The target was a nucleoside 2-deoxyribosyltransferase from Chloroflexota, or possibly one domain of it, with the sequence: MSRIYIAGPLFNTHERWYLERIAEALEGAGHTTFLPHRDAGLVDFTAPGAQARIFRDDIAALDACDRCVALLTGADQDSGTSAELGYMFARGVPCFGLSDDFRYLNNMIWGICGEGGRIAKDIPGLLELLRMDAGDAG

The starting design was a 66-residue minibinder: QPVDLARARADALEMFRFFQRFDLDPDDGLELIQEEIDDPGISDVERAEYRERRRAFRAMADAARQ

The two are predicted to dock like this:
Amino acid sequence: MSRIYIAGPLFNTHERWYLERIAEALEGAGHTTFLPHRDAGLVDFTAPGAQARIFRDDIAALDACDRCVALLTGADQDSGTSAELGYMFARGVPCFGLSDDFRYLNNMIWGICGEGGRIAKDIPGLLELLRMDAGDAG
Amino acid sequence: QPVDLARARADALEMFRFFQRFDLDPDDGLELIQEEIDDPGISDVERAEYRERRRAFRAMADAARQ
């Protein structure tokens, strides 16, 4: 049982859709999740101090999680996702990747994700890696 | 704002490649595009662009099944 921060690019509909499917699968396996585009509070970008409040809320969400799962697409991984992985890695939180092609992974991201050992190609593989990491010998 | 069919086709290709790389069912992709087309909050230009995306995505999915 983990509370998992789900990091990934949010710029297009199919990426947001797949992130939602990842969240559903993780929750179906007994985890709880934080998915930013689903779970972030109301955001008024025009309010004074909005940028700083958004940042602090993002950090609070990261701090509340004991695992990180990142959607890692393409040759250029999303900068927000990369920053969140770095933050979680520095805090000692296990980080996992769901990647469409290992050949394109930035070496730092590869290293953060267990030196490649916490990267899966599909959702069933991701669930297996999470199960193994929880120390469930069973 | 004019309909940008070239962008719609490029977006369809990007979406199709994403579905292929993650071995996702293209029928889910068509359903997702249809939800965007059916959103009453989008403009006529946006809807036309999503219709072109759907047409192009379907053609790529059909071709890949062969």
């Amino acid at each position: 049982m983990s509370r998992i921060y789900i990091a990934g690019p949010l710029f297009n509909t199919h990426e947001r859709w797949y992130l939602e499917r990842i969240a559903e699968a993780l929750e179906g396996a007994g985890h709880t999740t934080f998915l930013p585009h689903r779970d972030a509070g109301l955001v008024d970008f025009t309010a004074p101090g909005a940028q700083a409040r958004i940042f602090r809320d993002d950090i609070a969400a990261l701090d509340a999680c004991d695992r990180c799962v990142a959607l890692l697409t393409g040759a250029d991984q999303d900068s927000g996702t990369s920053a969140e992985l770095g933050y979680m890695f520095a805090r000692g939180v296990p980080c996992f990747g769901l990647s469409d092609d290992f050949r394109y992974l930035n070496n730092m991201i590869w290293g953060i994700c267990g030196e490649g050992g916490r990267i899966a190609k599909d959702i069933p593989g991701l669930l297996e890696l999470l199960r193994m990491d929880a120390g469930d010998a069973g | 704002q004019p309909v940008d069919l070239a962008r719609a086709r490029a977006d369809a290709l990007e979406m199709f490649r994403f579905f292929q790389r993650f071995d996702l069912d293209p029928d889910d992709g068509l359903e997702l595009i249809q939800e965007e087309i059916d959103d009453p909050g989008i403009s006529d230009v946006e809807r036309a662009e999503y219709r072109e995306r759907r047409r192009a995505f379907r053609a790529m999915a059909d071709a890949a099944r062969q």

The site comprised the target's helical residues Thr13, His14, Glu15, Trp17 and Tyr18, together with Leu71, Leu98 and Ser99 in strands and Thr73 and Asp100 in loops. The binder met it with its first two helices and the loop between them. All structures and binding effects described here were computed, not measured, and may be mistaken.

## Candidate 1: F19Y

Phe19, in the binder's first helix, lay against the target's Trp17. The predicted binding outlook for F19Y was negative. Tyrosine kept that contact, but its hydroxyl gained no hydrogen bond to the target. A polar group left unpaired at an interface can be costly, which may explain the decline in this setting.

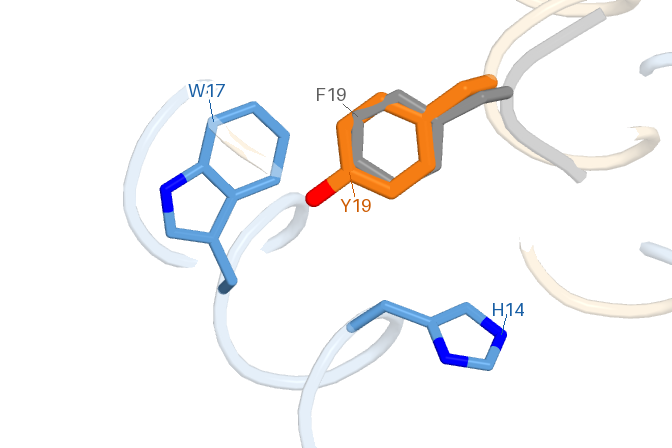
F19Y near the target's His14 and Trp17, with the old side chain in gray, the new one in orange and target residues in blue. Only one of the repeated predictions is pictured each time, with dashes for its possible hydrogen bonds; only those that persist from model to model count as bonds in the text.

## Candidate 2: L32V

Leu32, in the second helix, touched the target's Thr13, His14 and Trp17. For the L32V variant, the predicted affinity held steady. The shorter valine reached only Trp17, suggesting that the other two contacts contributed little here. The starting design was retained.

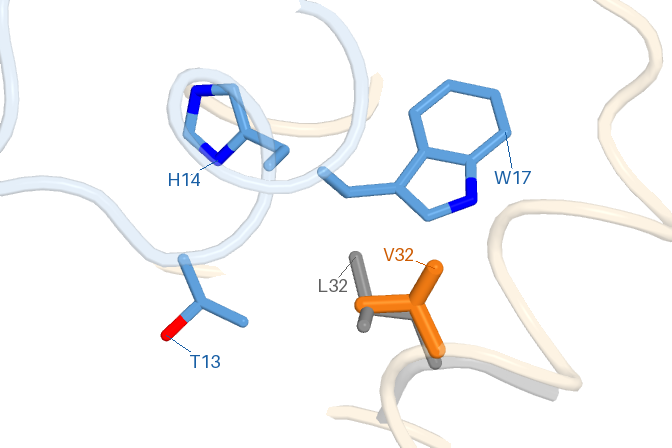
L32V with the target's Thr13, His14 and Trp17.

## Candidate 3: E14D

Glu14, in the first helix, only grazed the target's Asn12 and His14. Scoring E14D suggested essentially unchanged binding. Aspartate still brushed His14, and the binder's Phe18 gained a contact with the target's Leu71. Shortening a peripheral side chain while preserving its charge apparently mattered little.

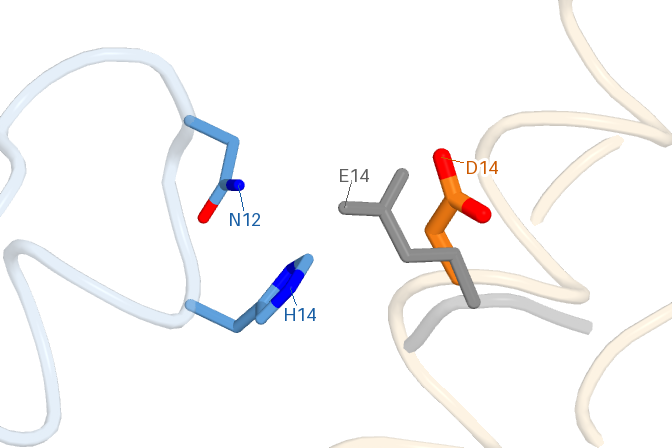
E14D beside the target's Asn12 and His14.

## Candidate 4: F22M, L24F and Y50N

Phe22, in the first helix, contacted the target's Tyr18, Leu71, Thr73, Leu98, Ser99 and Asp100. Leu24, in the following loop, rested on Trp17 and Tyr18, while Tyr50, in the third helix, had no lasting target contact. The modelled binding outlook for F22M, L24F and Y50N together was unfavorable. Met22 retained only Tyr18 and Asp100, Phe24 kept both partners, and Asn50 stayed clear of the target. Flexible methionine may have fitted poorly around Leu71 and Thr73, although no mutation was isolated.

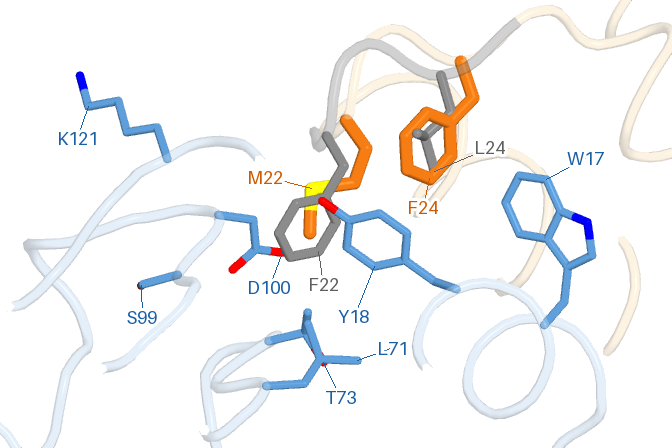
F22M and L24F among target residues including Trp17, Tyr18, Leu71, Thr73 and Asp100.

## Candidate 5: F18L and D28V

Phe18, in the first helix, lay against the target's His14, Glu15, Tyr18 and Thr73. Asp28, in the second, touched Trp17 and formed a salt bridge with the target's Arg21. For the F18L and D28V variant, the predicted affinity fell sharply. No reliable binding pose emerged. Losing a broad aromatic face, a complementary charge or both could have been responsible.

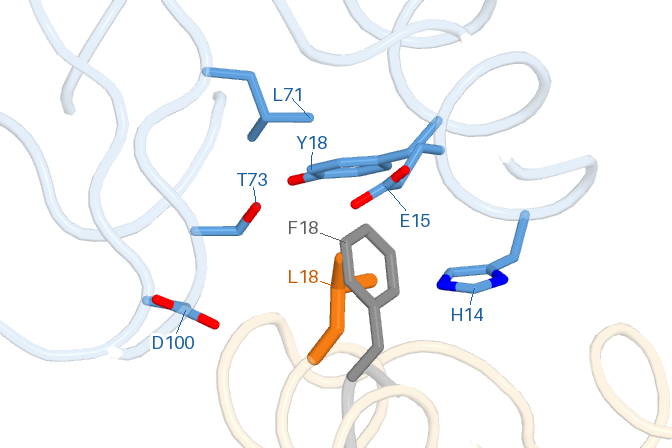
F18L with target residues including His14, Glu15, Tyr18 and Thr73.

## Candidate 6: L24V

The loop residue Leu24 sat against the target's Trp17 and Tyr18. Scoring L24V suggested poorer binding. Valine touched the same two rings, so the contacts alone did not explain the result. Its shorter side chain, branched close to the backbone, may have fitted less snugly or strained the loop.

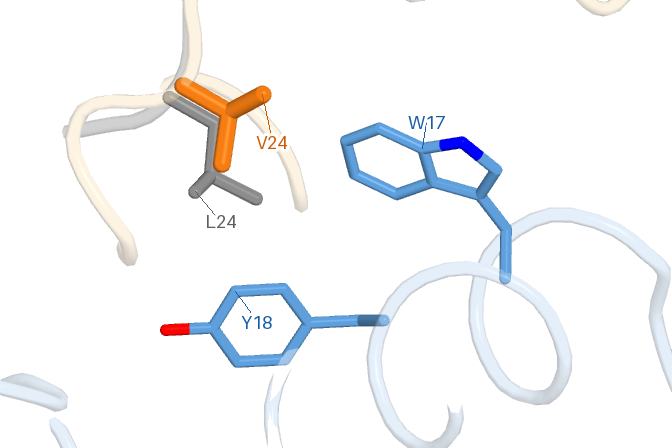
L24V against the target's Trp17 and Tyr18.

## Candidate 7: F18H, L24V and L32Y

Phe18, Leu24 and Leu32 together covered the target's helical patch from Thr13 to Tyr18. With F18H, L24V and L32Y, the computed binding outlook was strongly negative. The binder could not be placed with confidence. L24V had already been unfavorable alone, and the smaller, more polar histidine at position 18 may have compounded the loss.

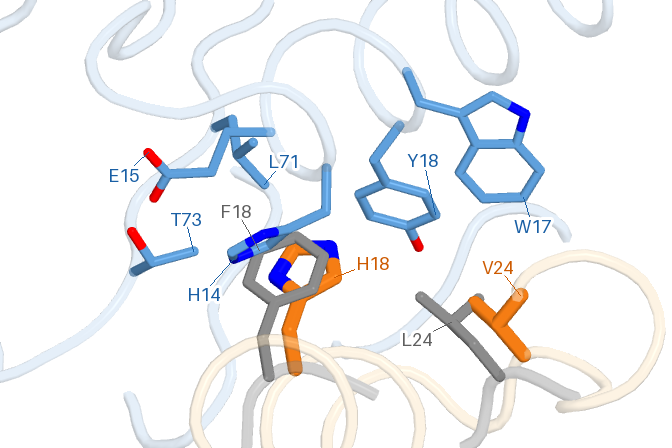
F18H and L24V with target residues including His14, Glu15, Trp17 and Tyr18.

## Candidate 8: R21G

The binder's Arg21, in the first helix, leaned on the target's Asp100 without forming a salt bridge. For the R21G variant, the predicted affinity improved. Glycine scarcely touched Asp100, while Phe18 gained the target's Leu71 and Leu32 lost Thr13. Removing a bulky charged side chain may have let the helix settle, although the same Leu71 contact had brought no benefit with E14D. This candidate became the best design so far, and R21G was carried forward.

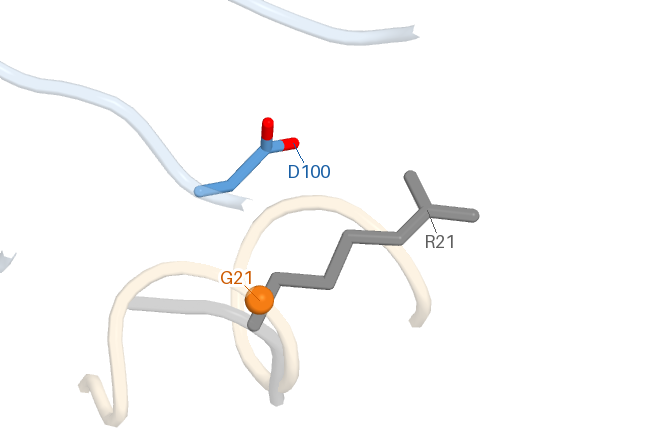
R21G opposite the target's Asp100.

## Candidate 9: F19Q

Phe19 still rested on the target's Trp17. Scoring F19Q on the best design so far suggested much poorer binding. Glutamine made no persistent target contact. Leu24 also lost Trp17, Asp28 its salt bridge, and Glu36, in the second helix, its hydrogen bond to the target's Thr13. A new hydrogen bond from Glu14 to the target's Asn12 did not compensate. The ring at position 19 therefore seemed to support the surrounding interface.

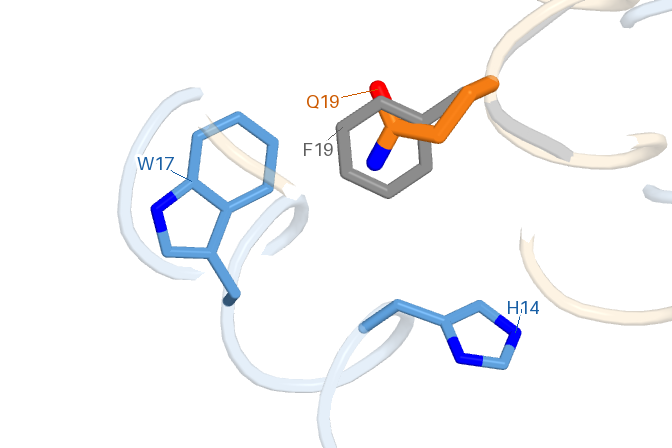
F19Q near the target's His14 and Trp17.

## Candidate 10: F19Q, L24Q and D28N

Phe19, Leu24 and Asp28 all bordered the target's Trp17, with Asp28 also paired to the target's Arg21. The predicted binding outlook for F19Q, L24Q and D28N was very poor, and the calculation settled on no dependable pose. F19Q alone had been heavily penalized, so it may have sufficed. The other two amides removed further hydrophobic surface and a negative charge.

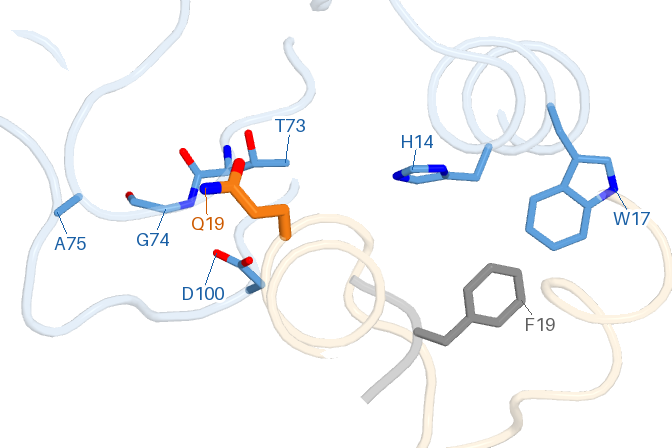
F19Q, laid onto the earlier design's pose, with target residues including His14 and Trp17.

## Candidate 11: M15F and F19L

Met15, in the first helix, touched the target's His14, and Phe19, a turn later, touched Trp17. For the M15F and F19L variant, the modelled affinity declined steeply. The position of the binder was too uncertain to assign contacts. Leucine may have been unable to replace a flat ring against tryptophan, or the rigid Phe15 may have crowded His14.

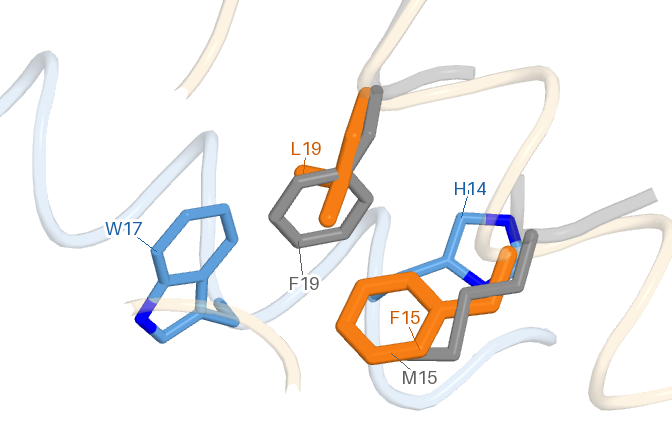
F19L and M15F beside the target's His14 and Trp17.

## Candidate 12: L24R and D28N

Leu24 covered the target's Trp17 and Tyr18, while Asp28 joined Trp17 and the target's Arg21. Scoring L24R with D28N suggested far weaker binding. Arg24 held no stable target contact, and Asn28 kept Trp17 but lost the salt bridge. Elsewhere, Phe19 reached His14, Asp23 reached Trp17, and the backbone of Phe22 formed a hydrogen bond with Tyr18. These gains were probably outweighed by the lost hydrophobic cover and a more positive binder surface near the target's arginine.

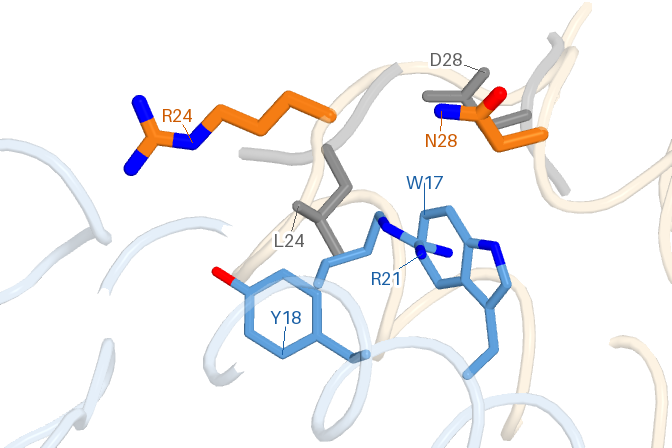
D28N and L24R with the target's Trp17, Tyr18 and Arg21.

## Candidate 13: E14D, M15Q and L32Y

Glu14 skimmed the target's Asn12, Met15 touched His14, and Leu32 contacted His14 and Trp17. The expected binding outlook for E14D, M15Q and L32Y was neutral. Asp14 grazed His14, and Gln15 stayed against it. Tyr32 kept Trp17 and exchanged His14 for a contact and hydrogen bond with Thr13, to which the binder's Arg53 also bonded. However, Leu24 lost Trp17, Asp28 its salt bridge and Glu36 its hydrogen bond. Gains and losses appeared to cancel, and the mutations were not kept.

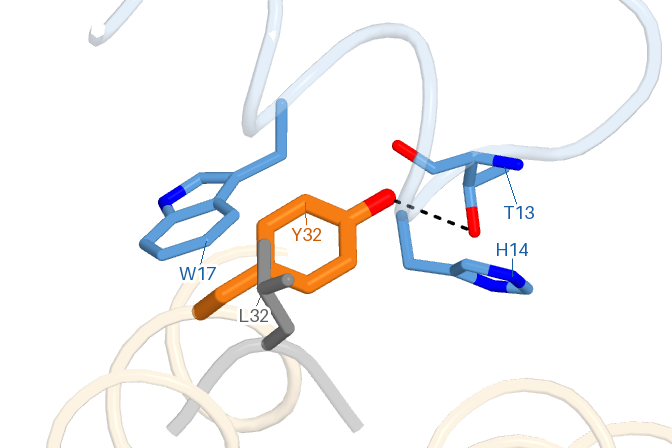
L32Y with the target's Thr13, His14 and Trp17.

## Candidate 14: M15F, F22W and E36P

Met15 lay on the target's His14, Phe22 spanned the surface from Tyr18 to Asp100, and Glu36 formed a hydrogen bond with Thr13. For the M15F, F22W and E36P variant, the predicted affinity dropped greatly. Phe15 and Trp22 preserved their predecessors' contacts, and Trp22 added a hydrogen bond to Thr73. Pro36 left the target, while Phe18 lost Leu71, Leu32 lost His14 and the Asp28 salt bridge broke. Proline may have distorted the second helix, though the two larger rings could also have displaced the binder.

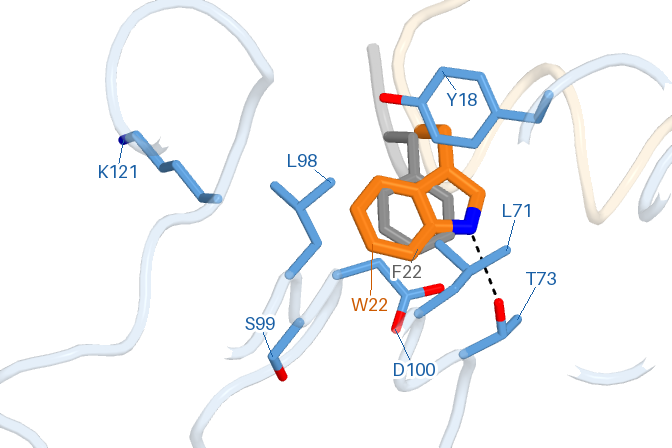
F22W among target residues including Tyr18, Leu71, Thr73, Leu98, Ser99 and Asp100.

## Candidate 15: E14Q

Glu14 made only glancing contact with the target's Asn12. Scoring E14Q suggested no real change in binding. Glutamine brushed Asn12 and the target's Glu15, and Phe19 picked up His14. As with E14D, the position seemed too peripheral to matter, even when its charge was removed.

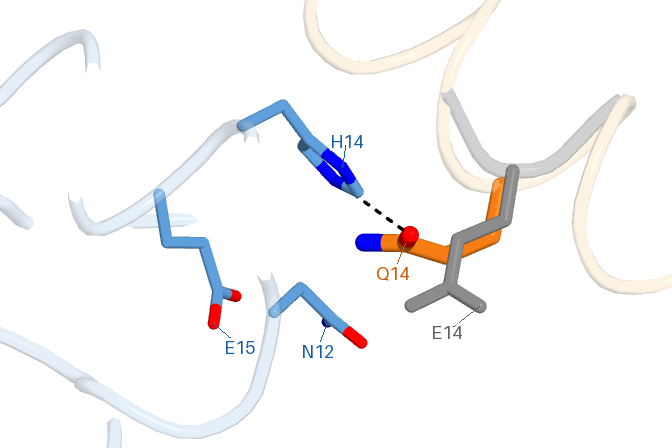
E14Q near the target's Asn12, His14 and Glu15.

## Candidate 16: F18Y, F22H and R54Y

Phe18 and Phe22 shared the target's Tyr18, Leu71 and Thr73 among their partners, whereas Arg54, in the third helix, had no regular target contact. The computed binding outlook for F18Y, F22H and R54Y was markedly negative. No trustworthy complex was obtained. Both interface mutations brought polar atoms to a largely hydrophobic patch, a plausible cause that could not be separated from any effect of R54Y.

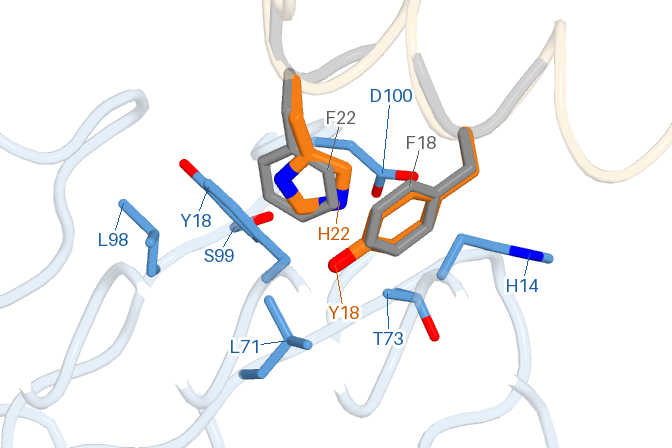
F22H and F18Y, laid onto the earlier design's pose, with target residues including His14, Tyr18, Leu71 and Thr73.

## Candidate 17: M15N and Y50L

Met15 touched the target's His14 without a hydrogen bond, and Tyr50 did not engage the target. For the M15N and Y50L variant, the predicted affinity rose. Asn15 kept the His14 contact and added a hydrogen bond, while Leu50 remained outside the interface. Phe19 also gained His14, and Glu36 now rested against Thr13. A short amide plausibly suited the polar histidine ring, although an indirect contribution from Y50L could not be excluded. Both mutations joined R21G in the best design so far.

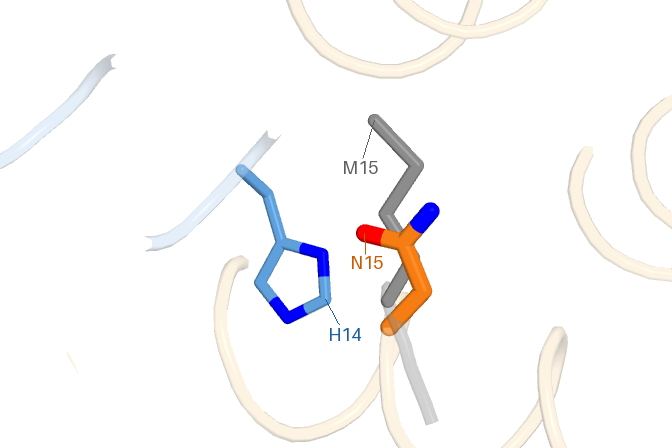
M15N beside the target's His14.

## Candidate 18: F19Y, F22L and L32V

Phe19 and Leu32 each contacted the target's His14 and Trp17, and Phe22 still extended from Tyr18 to the strand residues. Scoring F19Y, F22L and L32V together suggested better binding, and all three were kept. Tyr19 retained both partners and formed a hydrogen bond with His14. Leu22 released Leu98 and Ser99 but held Tyr18, Leu71, Thr73 and Asp100. Val32 added Thr13, and its neighbor Ile33 reached His14. Phe18 lost Thr73, while the binder's Glu14 was no longer close to the like-charged Glu15 of the target.

On the starting design, F19Y had been predicted to weaken binding and L32V to leave it unchanged. The tyrosine hydroxyl now had a partner, which may explain the difference, but no single mutation could be credited.

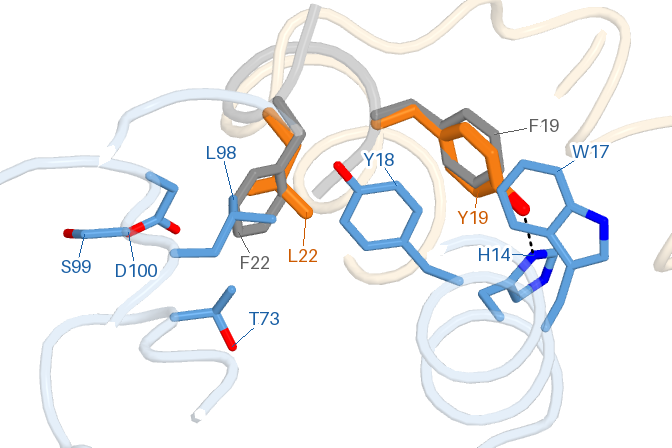
F22L and F19Y with target residues including His14, Trp17, Tyr18, Thr73 and Asp100.

## The resulting design

Candidate 18 was the best design overall, with a confidently modelled interface and far better predicted binding than the start. It carried M15N, F19Y, R21G, F22L, L32V and Y50L, giving the sequence: QPVDLARARADALENFRFYQGLDLDPDDGLEVIQEEIDDPGISDVERAELRERRRAFRAMADAARQ

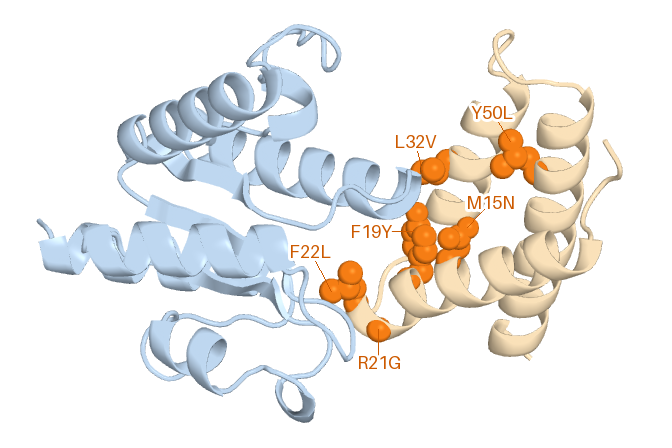
The whole final complex, with the target in pale blue, the binder in pale orange and the side chains that differ from the start as orange spheres.

## What the target required of a binder

The predictions favored a hydrophobic core at binder positions 18, 19, 22 and 24, set against the target's His14, Trp17, Tyr18 and Leu71. Position 19 appeared to need an aromatic ring, with tyrosine favored only in a design where it bonded to His14. Phenylalanine was preferred at 18, although its replacements were tested only in combination. Position 22 accepted phenylalanine or leucine, and leucine did best at 24.

Around this core, the best design paired Asn15 with the target's His14, Glu36 with Thr13 and Asp28 with Trp17. The Asp28 salt bridge was absent from the final model, so it did not appear essential. Glycine was favored over arginine at binder position 21, while positions 14 and 32 tolerated several side chains.

The predictions argued against glutamine at 19 and valine at 24. Less directly, they disfavored polar or charged replacements at 18, 22 and 24, phenylalanine at 15, loss of Asp28 and proline at 36. Added hydrogen bonds accompanied better predicted binding only when the hydrophobic core stayed in place.